# Binding the strands and loops of ribosome-binding factor A

The surface this minibinder covers is a patch of β-strands and neighbouring loops, where leucine and tyrosine side chains lie among threonines and an aspartate. It belongs to ribosome-binding factor A from the Patescibacteria group.

Target sequence: MTQRQEKVTELLKSLAAQFLQNESNYTSLITVTSADVSKDLKRATIFITVYPTAGEESALNFVKRKRKDFKSFAKSKLKMKSVPFFDFEIDKGEKNRQRIDEISKESRS

Starting binder, 73 residues: SPEEEVERELRRLARRGGFRAALDEVAREAERQLDSPLGRMIAAALQEFRERPPDPARGLEVLIVFRQQLRQQ

The predicted pose of the binder on its target:
Amino acid sequence: MTQRQEKVTELLKSLAAQFLQNESNYTSLITVTSADVSKDLKRATIFITVYPTAGEESALNFVKRKRKDFKSFAKSKLKMKSVPFFDFEIDKGEKNRQRIDEISKESRS
Amino acid sequence: SPEEEVERELRRLARRGGFRAALDEVAREAERQLDSPLGRMIAAALQEFRERPPDPARGLEVLIVFRQQLRQQ
Repeated sequence: MTQRQEKVTELLKSLAAQFLQNESNYTSLITVTSADVSKDLKRATIFITVYPTAGEESALNFVKRKRKDFKSFAKSKLKMKSVPFFDFEIDKGEKNRQRIDEISKESRS
Repeated sequence: SPEEEVERELRRLARRGGFRAALDEVAREAERQLDSPLGRMIAAALQEFRERPPDPARGLEVLIVFRQQLRQQ
């Protein structure tokens, strides 16, 4: 991962945490644990955990519906010409990291 | 920064007393905020941690975020 990728990753992780805290309705706790950004900076995945775990599916559906709103939020906070296309996934550790690598290899970006 | 200090403190506690020491510390903080929805939800989440312990490395990352959130209130 390049130094630019690392810097953008940390910024996006922080912004996603801030965004989701602002959108919280206290039905479940959504915690941002990591983010992966593609080499060309055109795609990013935000990884979350959800507690209680019974609320995982509902919370994931909620945050996926907010992808466009999060992109707008990130654009307003970053002085970047364009921001990545975002998605959200449940953090399952090593398995999710391996899947993101596969998606990046398949993407032409 | 205050967020970095919380992270450093909790990592140090976990190093000395393990994941359980970190868990107990954040639980005590949540218990002082049970008059708020966030405090009650964090306390409930930590009870789930006790019953079904997460992977310690991931659990510590979540505990750090919980403690940071409690201190923002």

The binder begins with helix 3 against the target's Tyr26 to Leu29, Tyr51 and Thr53, and helix 4 against the target's Gln21, Leu29, Thr31 and Asp91. Each candidate makes mutations in the parent sequence, meaning the best binder so far. All structures are computer models, and the effects on binding are predicted from them, not measured.

## M41I

Does the M41I candidate outperform the parent sequence at binding?

Prediction: No, it underperforms. Met41, in the binder's helix 3, lies along the target's Tyr26, Thr27, Ser28 and Leu29. With isoleucine, the binder cannot be placed reliably. A shorter, β-branched side chain probably cannot follow this stretch as flexible methionine does.

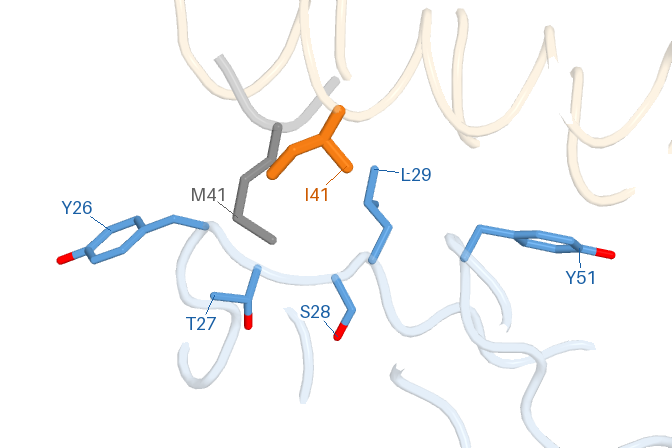
M41I is shown with the old side chain in gray, the new one in orange, and target residues Tyr26 to Leu29 and Tyr51 in blue. Throughout, dashed lines are the polar contacts of just the one model drawn; the description keeps to bonds found in a majority of the models.

## M41G and E48L

Do M41G and E48L push affinity up or down?

Prediction: Down. Glycine removes the side chain that covers the target's Tyr26 to Leu29, while leucine cannot make the hydrogen bonds from binder Glu48 to the side chain and backbone of target Thr53. The bound arrangement is uncertain, and either loss could be responsible.

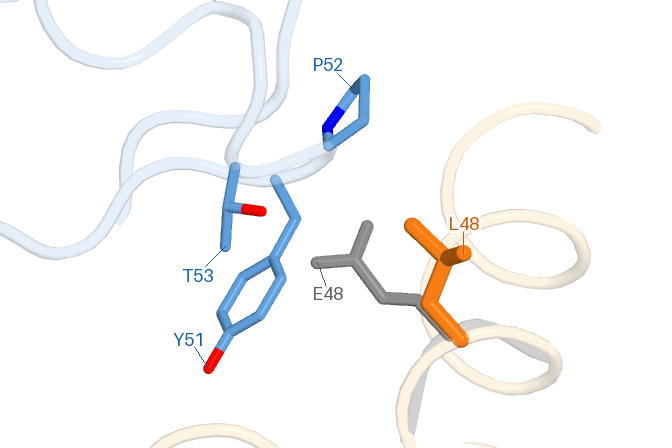
E48L is overlaid on the parent's pose near target Tyr51, Pro52 and Thr53.

## V62A

Would you keep the V62A candidate or drop it?

Prediction: Drop it; modelled binding suffers. Val62 in binder helix 4 only grazes the target's Thr31, Thr33 and Thr49, yet the alanine version has no dependable placement. Valine may fill space over the strands that matters more than its light contacts suggest.

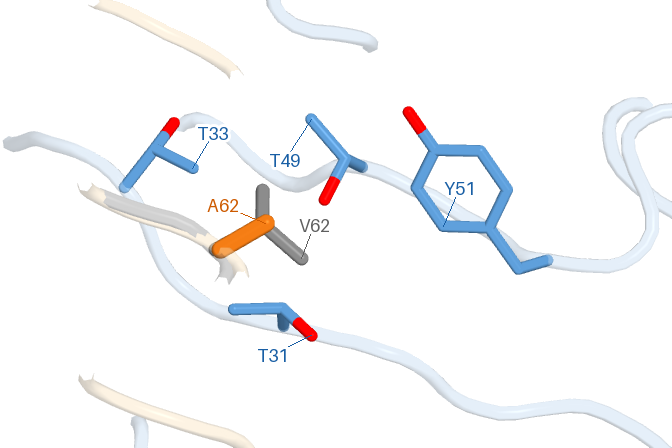
V62A is overlaid on the parent's pose by target Thr31, Thr33, Thr49 and Tyr51.

## A45L and R58D

Do A45L and R58D strengthen the binder's hold on the target?

Prediction: No, binding is expected to weaken. In the parent sequence, Ala45 rests on target Tyr51 and Arg58 forms a salt bridge with target Asp91. The candidate yields no trustworthy complex. Leucine may crowd the tyrosine, the new aspartate may repel the target's, or both.

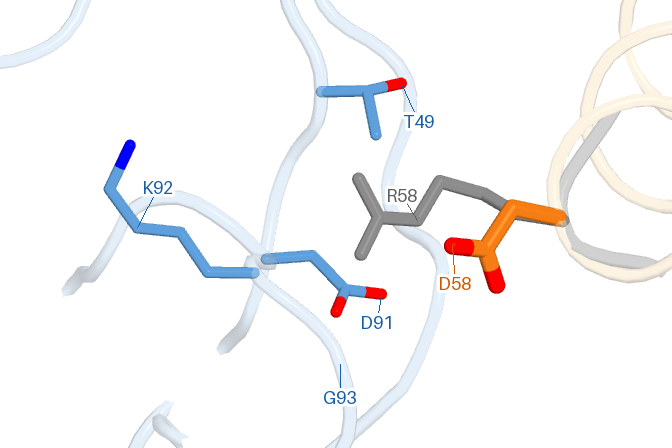
R58D is overlaid on the parent's pose near target Thr49, Asp91, Lys92 and Gly93.

## F49D and F66Y

How would you describe the impact of F49D and F66Y on binding?

Prediction: Negative, most likely. Binder Phe49 leans on target Tyr51, and binder Phe66 on target Leu29. Aspartate trades a nonpolar ring for a charge that is costly to bury, while tyrosine adds a hydroxyl that needs room. With no clear docking, either remains a possible cause.

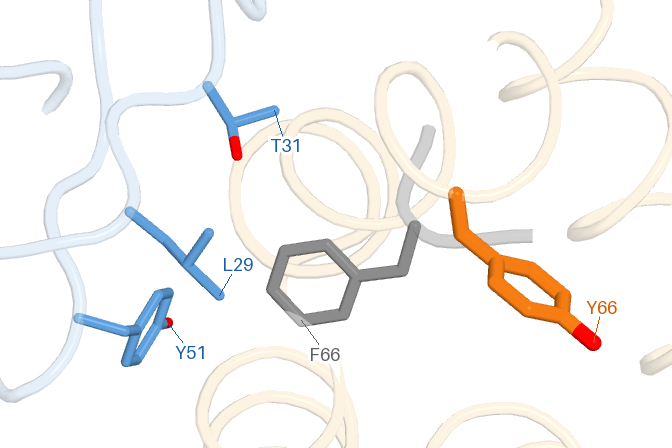
F66Y is overlaid on the parent's pose beside target Leu29, Thr31 and Tyr51.

## F49M and F66H

Does the candidate with F49M and F66H outperform the parent sequence?

Prediction: Yes, it outperforms, and both mutations carry forward. Binder Met49 keeps the contact with target Tyr51, and binder His66 the one with target Leu29. The binder's Arg58 gains contact with target Thr49 but loses its salt bridge to target Asp91. Flexible methionine or the smaller histidine ring may fit more comfortably, though neither can be credited alone.

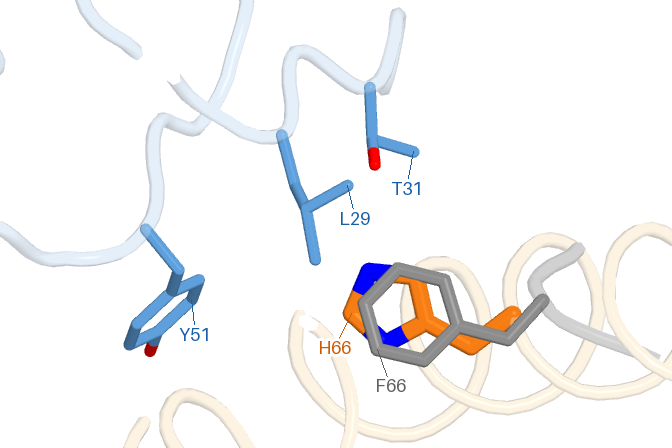
F66H is shown with target Leu29, Thr31 and Tyr51.

## V65D

In your opinion, does V65D move affinity up or down?

Prediction: Down, by a lot. Val65 in binder helix 4 sits against target Thr31, and with aspartate there this candidate finds no convincing position. Stripping water from a carboxylate may cost more than it returns in this parent sequence, but the contacts do not settle the cause.

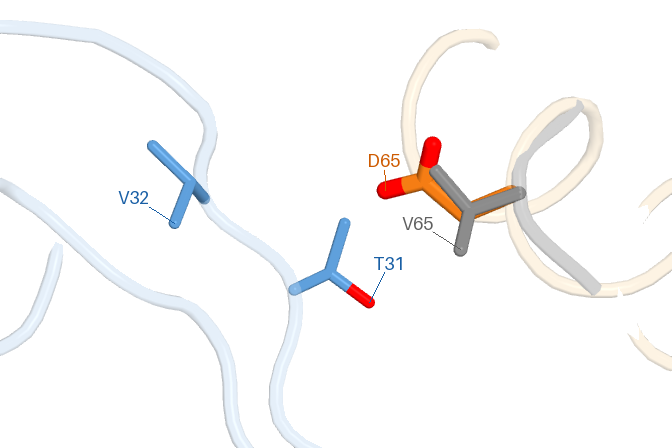
V65D is overlaid on the parent's pose next to target Thr31 and Val32.

## M49F and D55H

Would you keep or drop the candidate with M49F and D55H?

Prediction: Drop it; computed binding suffers badly. Binder Met49 lies on target Tyr51, whereas Asp55, in a binder loop, has no lasting target partner. The new contacts cannot be assigned. Returning to a rigid phenylalanine may spoil the fit, or histidine may disturb the loop.

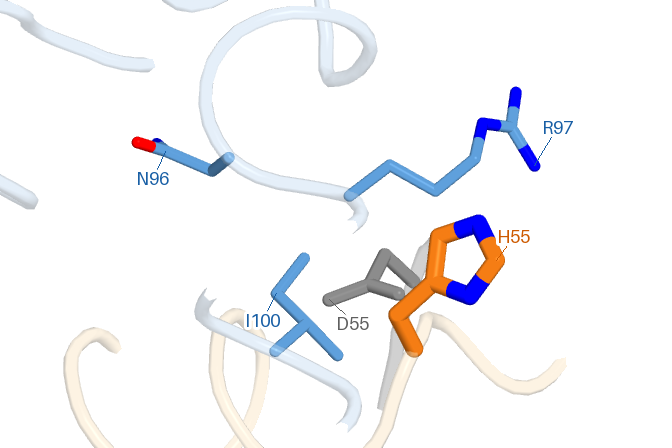
D55H is shown with target Asn96, Arg97 and Ile100.

## L38M and V65M

Do L38M and V65M tighten the binder's grip?

Prediction: No, the modelled grip is far weaker. Binder Leu38 just brushes the target's Tyr26 and Leu29, and binder Val65 meets target Thr31. Longer methionines might not fit at one or both sites, although the resulting complex is too uncertain to show this.

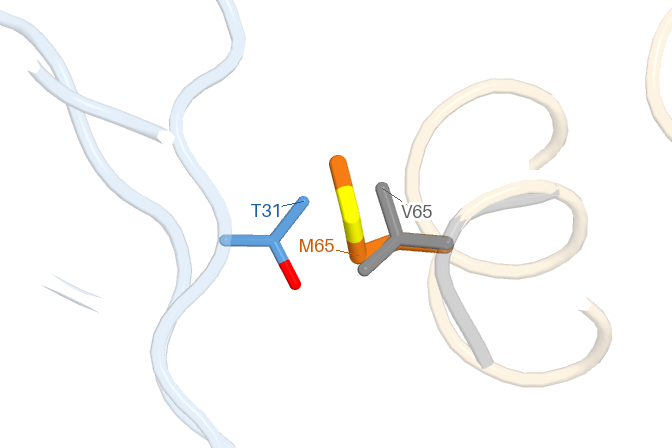
V65M is overlaid on the parent's pose at target Thr31.

## D55P and R58N

What impact do D55P and R58N have on binding?

Prediction: Negative, most likely. Binder Arg58 contacts the target's Thr49 and Asp91 and hydrogen-bonds to the latter's backbone, whereas asparagine only skims that area. Binder Pro55, like the aspartate it replaces, has no steady partner. Binder His66 gains contact with target Thr31, apparently too little to offset the lost arginine contacts or a stiffer loop.

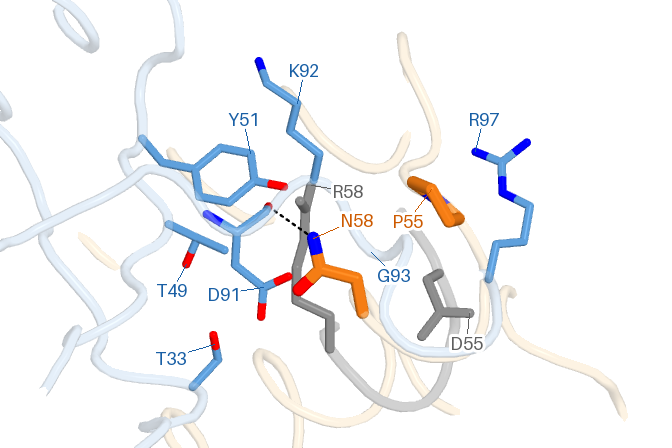
R58N and D55P are shown with target residues including Thr33, Thr49 and Asp91 to Gly93.

## A45V and Q72E

Does the candidate with A45V and Q72E bind better than the parent sequence?

Prediction: No, it underperforms by a wide margin. Binder Ala45 sits against target Tyr51, while binder Gln72 makes no regular contact in this parent. No reliable binding mode emerges. Valine is bulkier and less suited to a helix than alanine, which may explain the drop, though the added charge could contribute.

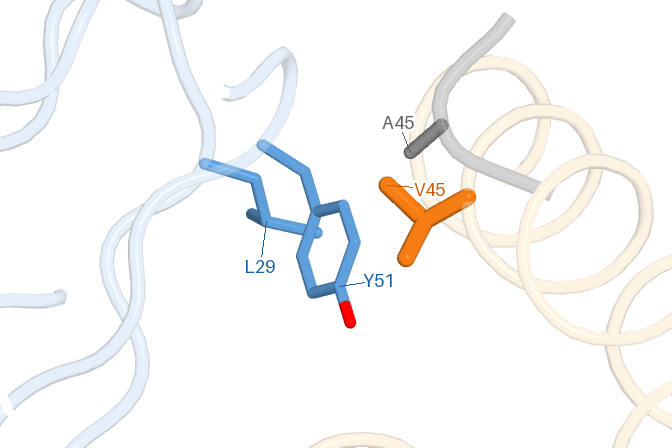
A45V is shown with target Leu29 and Tyr51.

## E48T and M49F

Would you expect E48T and M49F to raise or lower affinity?

Prediction: Lower it, sharply. Binder Glu48 and Met49 both touch target Tyr51, and the glutamate also hydrogen-bonds to target Thr53. Threonine is probably too short to keep those bonds, and phenylalanine may add strain. The candidate's placement is unresolved.

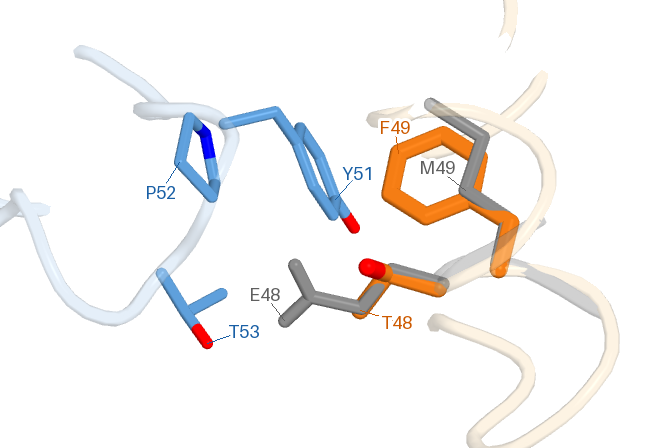
E48T and M49F are overlaid on the parent's pose by target Tyr51, Pro52 and Thr53.

## M49V and V62H

Is the candidate with M49V and V62H one to keep or to drop?

Prediction: Drop it; expected binding falls steeply. Binder Met49 reaches target Tyr51, and binder Val62 now rests on target Thr49. No credible complex forms in the model. Valine may fall short of the tyrosine, while histidine may be too large or polar for the space over the strands.

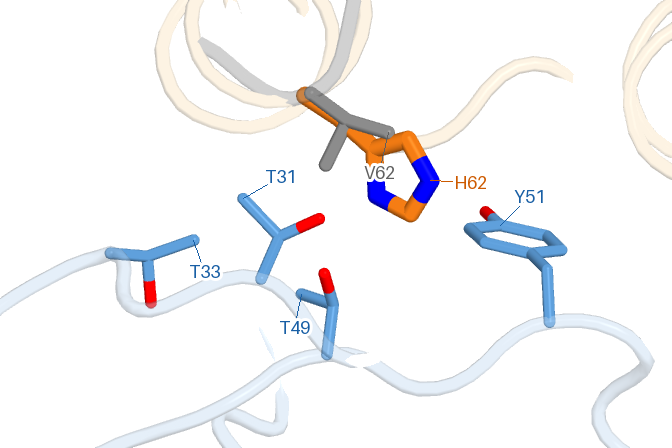
V62H is overlaid on the parent's pose among target Thr31, Thr33, Thr49 and Tyr51.

## M41V and E61D

Do M41V and E61D strengthen binding?

Prediction: No, binding comes out much weaker. Binder Met41 covers the target's Tyr26, Ser28 and Leu29, while binder Glu61 has no consistent contact. The new geometry is in doubt, but the result echoes M41I: a short, branched residue seems a poor substitute for methionine. E61D may share the blame.

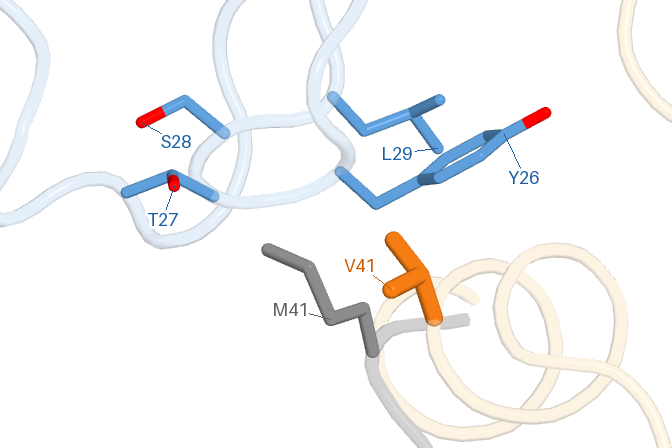
M41V is shown with target Tyr26, Thr27, Ser28 and Leu29.

## E48N and D55N

How would you sum up the effect of E48N and D55N on binding?

Prediction: Strongly negative, most likely. Each removes a negative charge, and the binder's position becomes unclear. Of the original residues, only binder Glu48 holds the target steadily, at Tyr51 and Thr53. The shorter asparagine may miss those contacts, though its effect is not isolated.

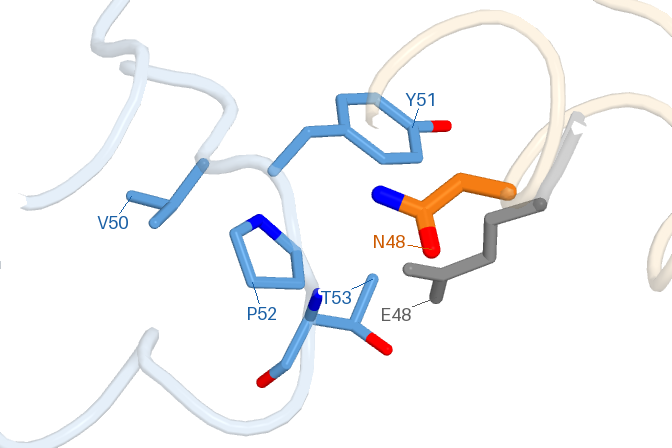
E48N is overlaid on the parent's pose along target Val50 to Thr53.

## R58T

Does the R58T candidate outperform the parent sequence?

Prediction: Yes, by a large margin, and it becomes the new parent. Binder Arg58 touches target Thr49 and hydrogen-bonds to the backbone of target Asp91; threonine nestles against that aspartate and hydrogen-bonds to it. Binder Glu61 gains contact with target Thr33, while binder His66 leaves target Leu29. A compact hydroxyl side chain may let helix 4 seat better, with less flexibility to give up. Shortness alone seems insufficient, since the candidates carrying aspartate or asparagine here fare worse, albeit with second mutations.

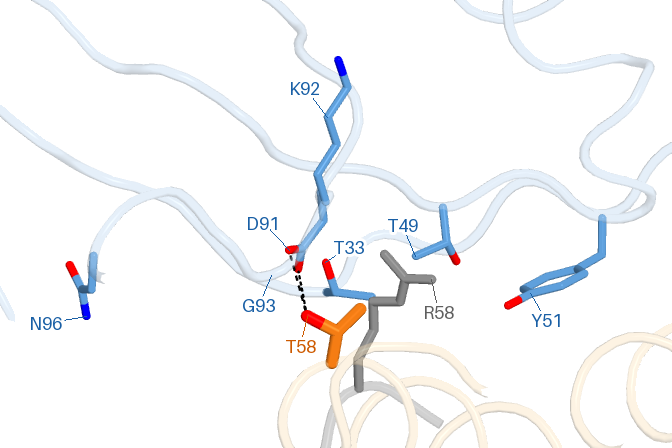
R58T is shown with target residues including Thr33, Thr49 and Asp91.

## A45F and T58H

Do A45F and T58H send affinity up or down?

Prediction: Far down. Both put rings where small binder residues meet the target, Ala45 at target Tyr51 and Thr58 at target Asp91. The model cannot dock the result with confidence. Crowding at either site, or loss of the threonine's hydrogen bond, is a plausible reason.

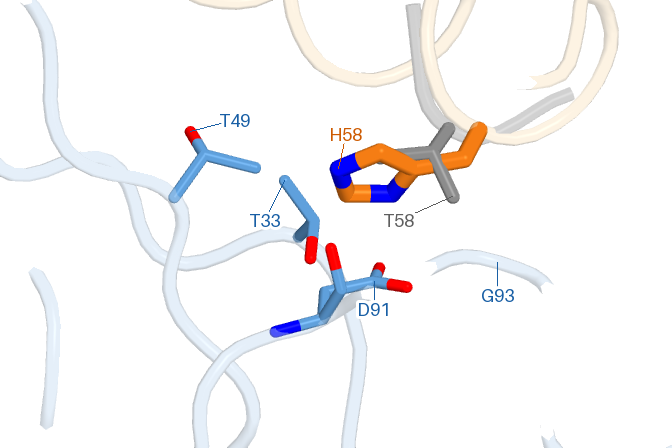
T58H is overlaid on the parent's pose near target Thr33, Thr49, Asp91 and Gly93.

## V6S and V65D

Would you keep the candidate with V6S and V65D or drop it?

Prediction: Keep it; modelled binding improves. Binder Asp65 preserves valine's contact with target Thr31 and adds a hydrogen bond to it, and binder Val62 gains contact with target Tyr51. Position 6, in binder helix 1, has no steady target contact as valine or serine. V65D alone does much worse in an earlier parent, so context matters. Thr58 may position helix 4 so that the aspartate can bond, or Ser6 may help indirectly.

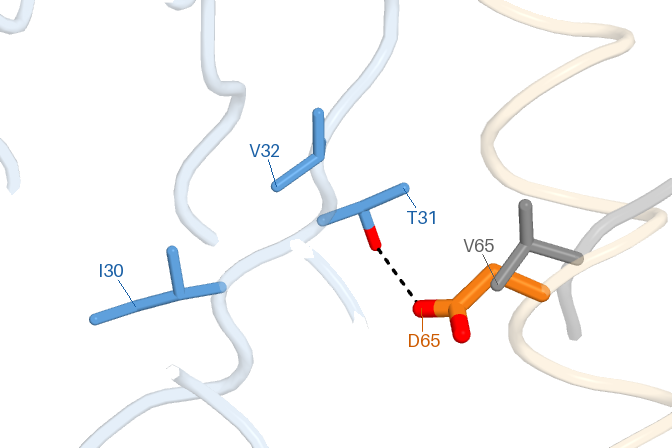
V65D is shown with target Ile30, Thr31 and Val32.

## What does this target want from a binder?

The best design carries V6S, F49M, R58T, V65D and F66H. It has a confidently modelled interface and is predicted to bind far better than the start.

Final sequence: SPEEESERELRRLARRGGFRAALDEVAREAERQLDSPLGRMIAAALQEMRERPPDPATGLEVLIDHRQQLRQQ

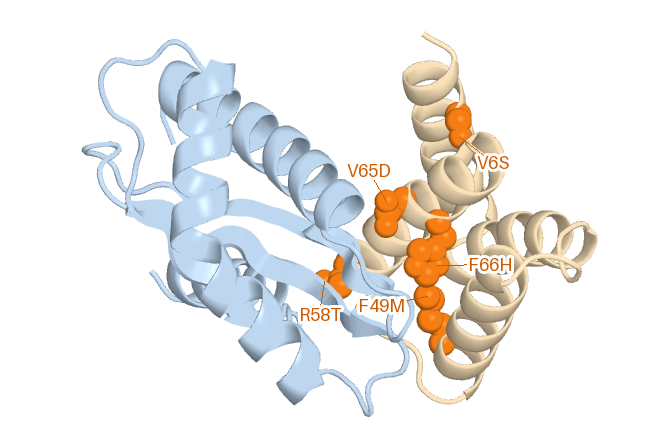
The final complex shows the target in pale blue and the binder in pale orange, with side chains that differ from the start as orange spheres.

On binder helix 3, the predictions favor flexible nonpolar side chains around a small one. Binder Met41 covers target Tyr26, Ser28 and Leu29, with binder Ile42 also on that leucine, while binder Ala45 and Met49 meet target Tyr51. Binder Glu48 supplies the reach and the carboxylate to hydrogen-bond with target Thr53.

On helix 4, they favor compact residues matched to a more polar surface: binder Thr58 bonding to target Asp91, binder Val62 over target Thr31, Thr49 and Tyr51, and binder Asp65 bonding to target Thr31. That aspartate is favored only in the binder that also has Thr58 and Ser6. The final model also links binder Glu61 to target Lys13 by a salt bridge, and binder Asp55 and Gln72 to target Asn96 and Gln21, respectively, by hydrogen bonds, though none of these is tested alone.

The predictions argue most directly against isoleucine at binder position 41 and alanine at 62. More tentatively, because the evidence comes from paired mutations, they disfavor bulk at binder position 45, replacing the glutamate at 48, aspartate, valine or phenylalanine at 49, and histidine at 58 or 62.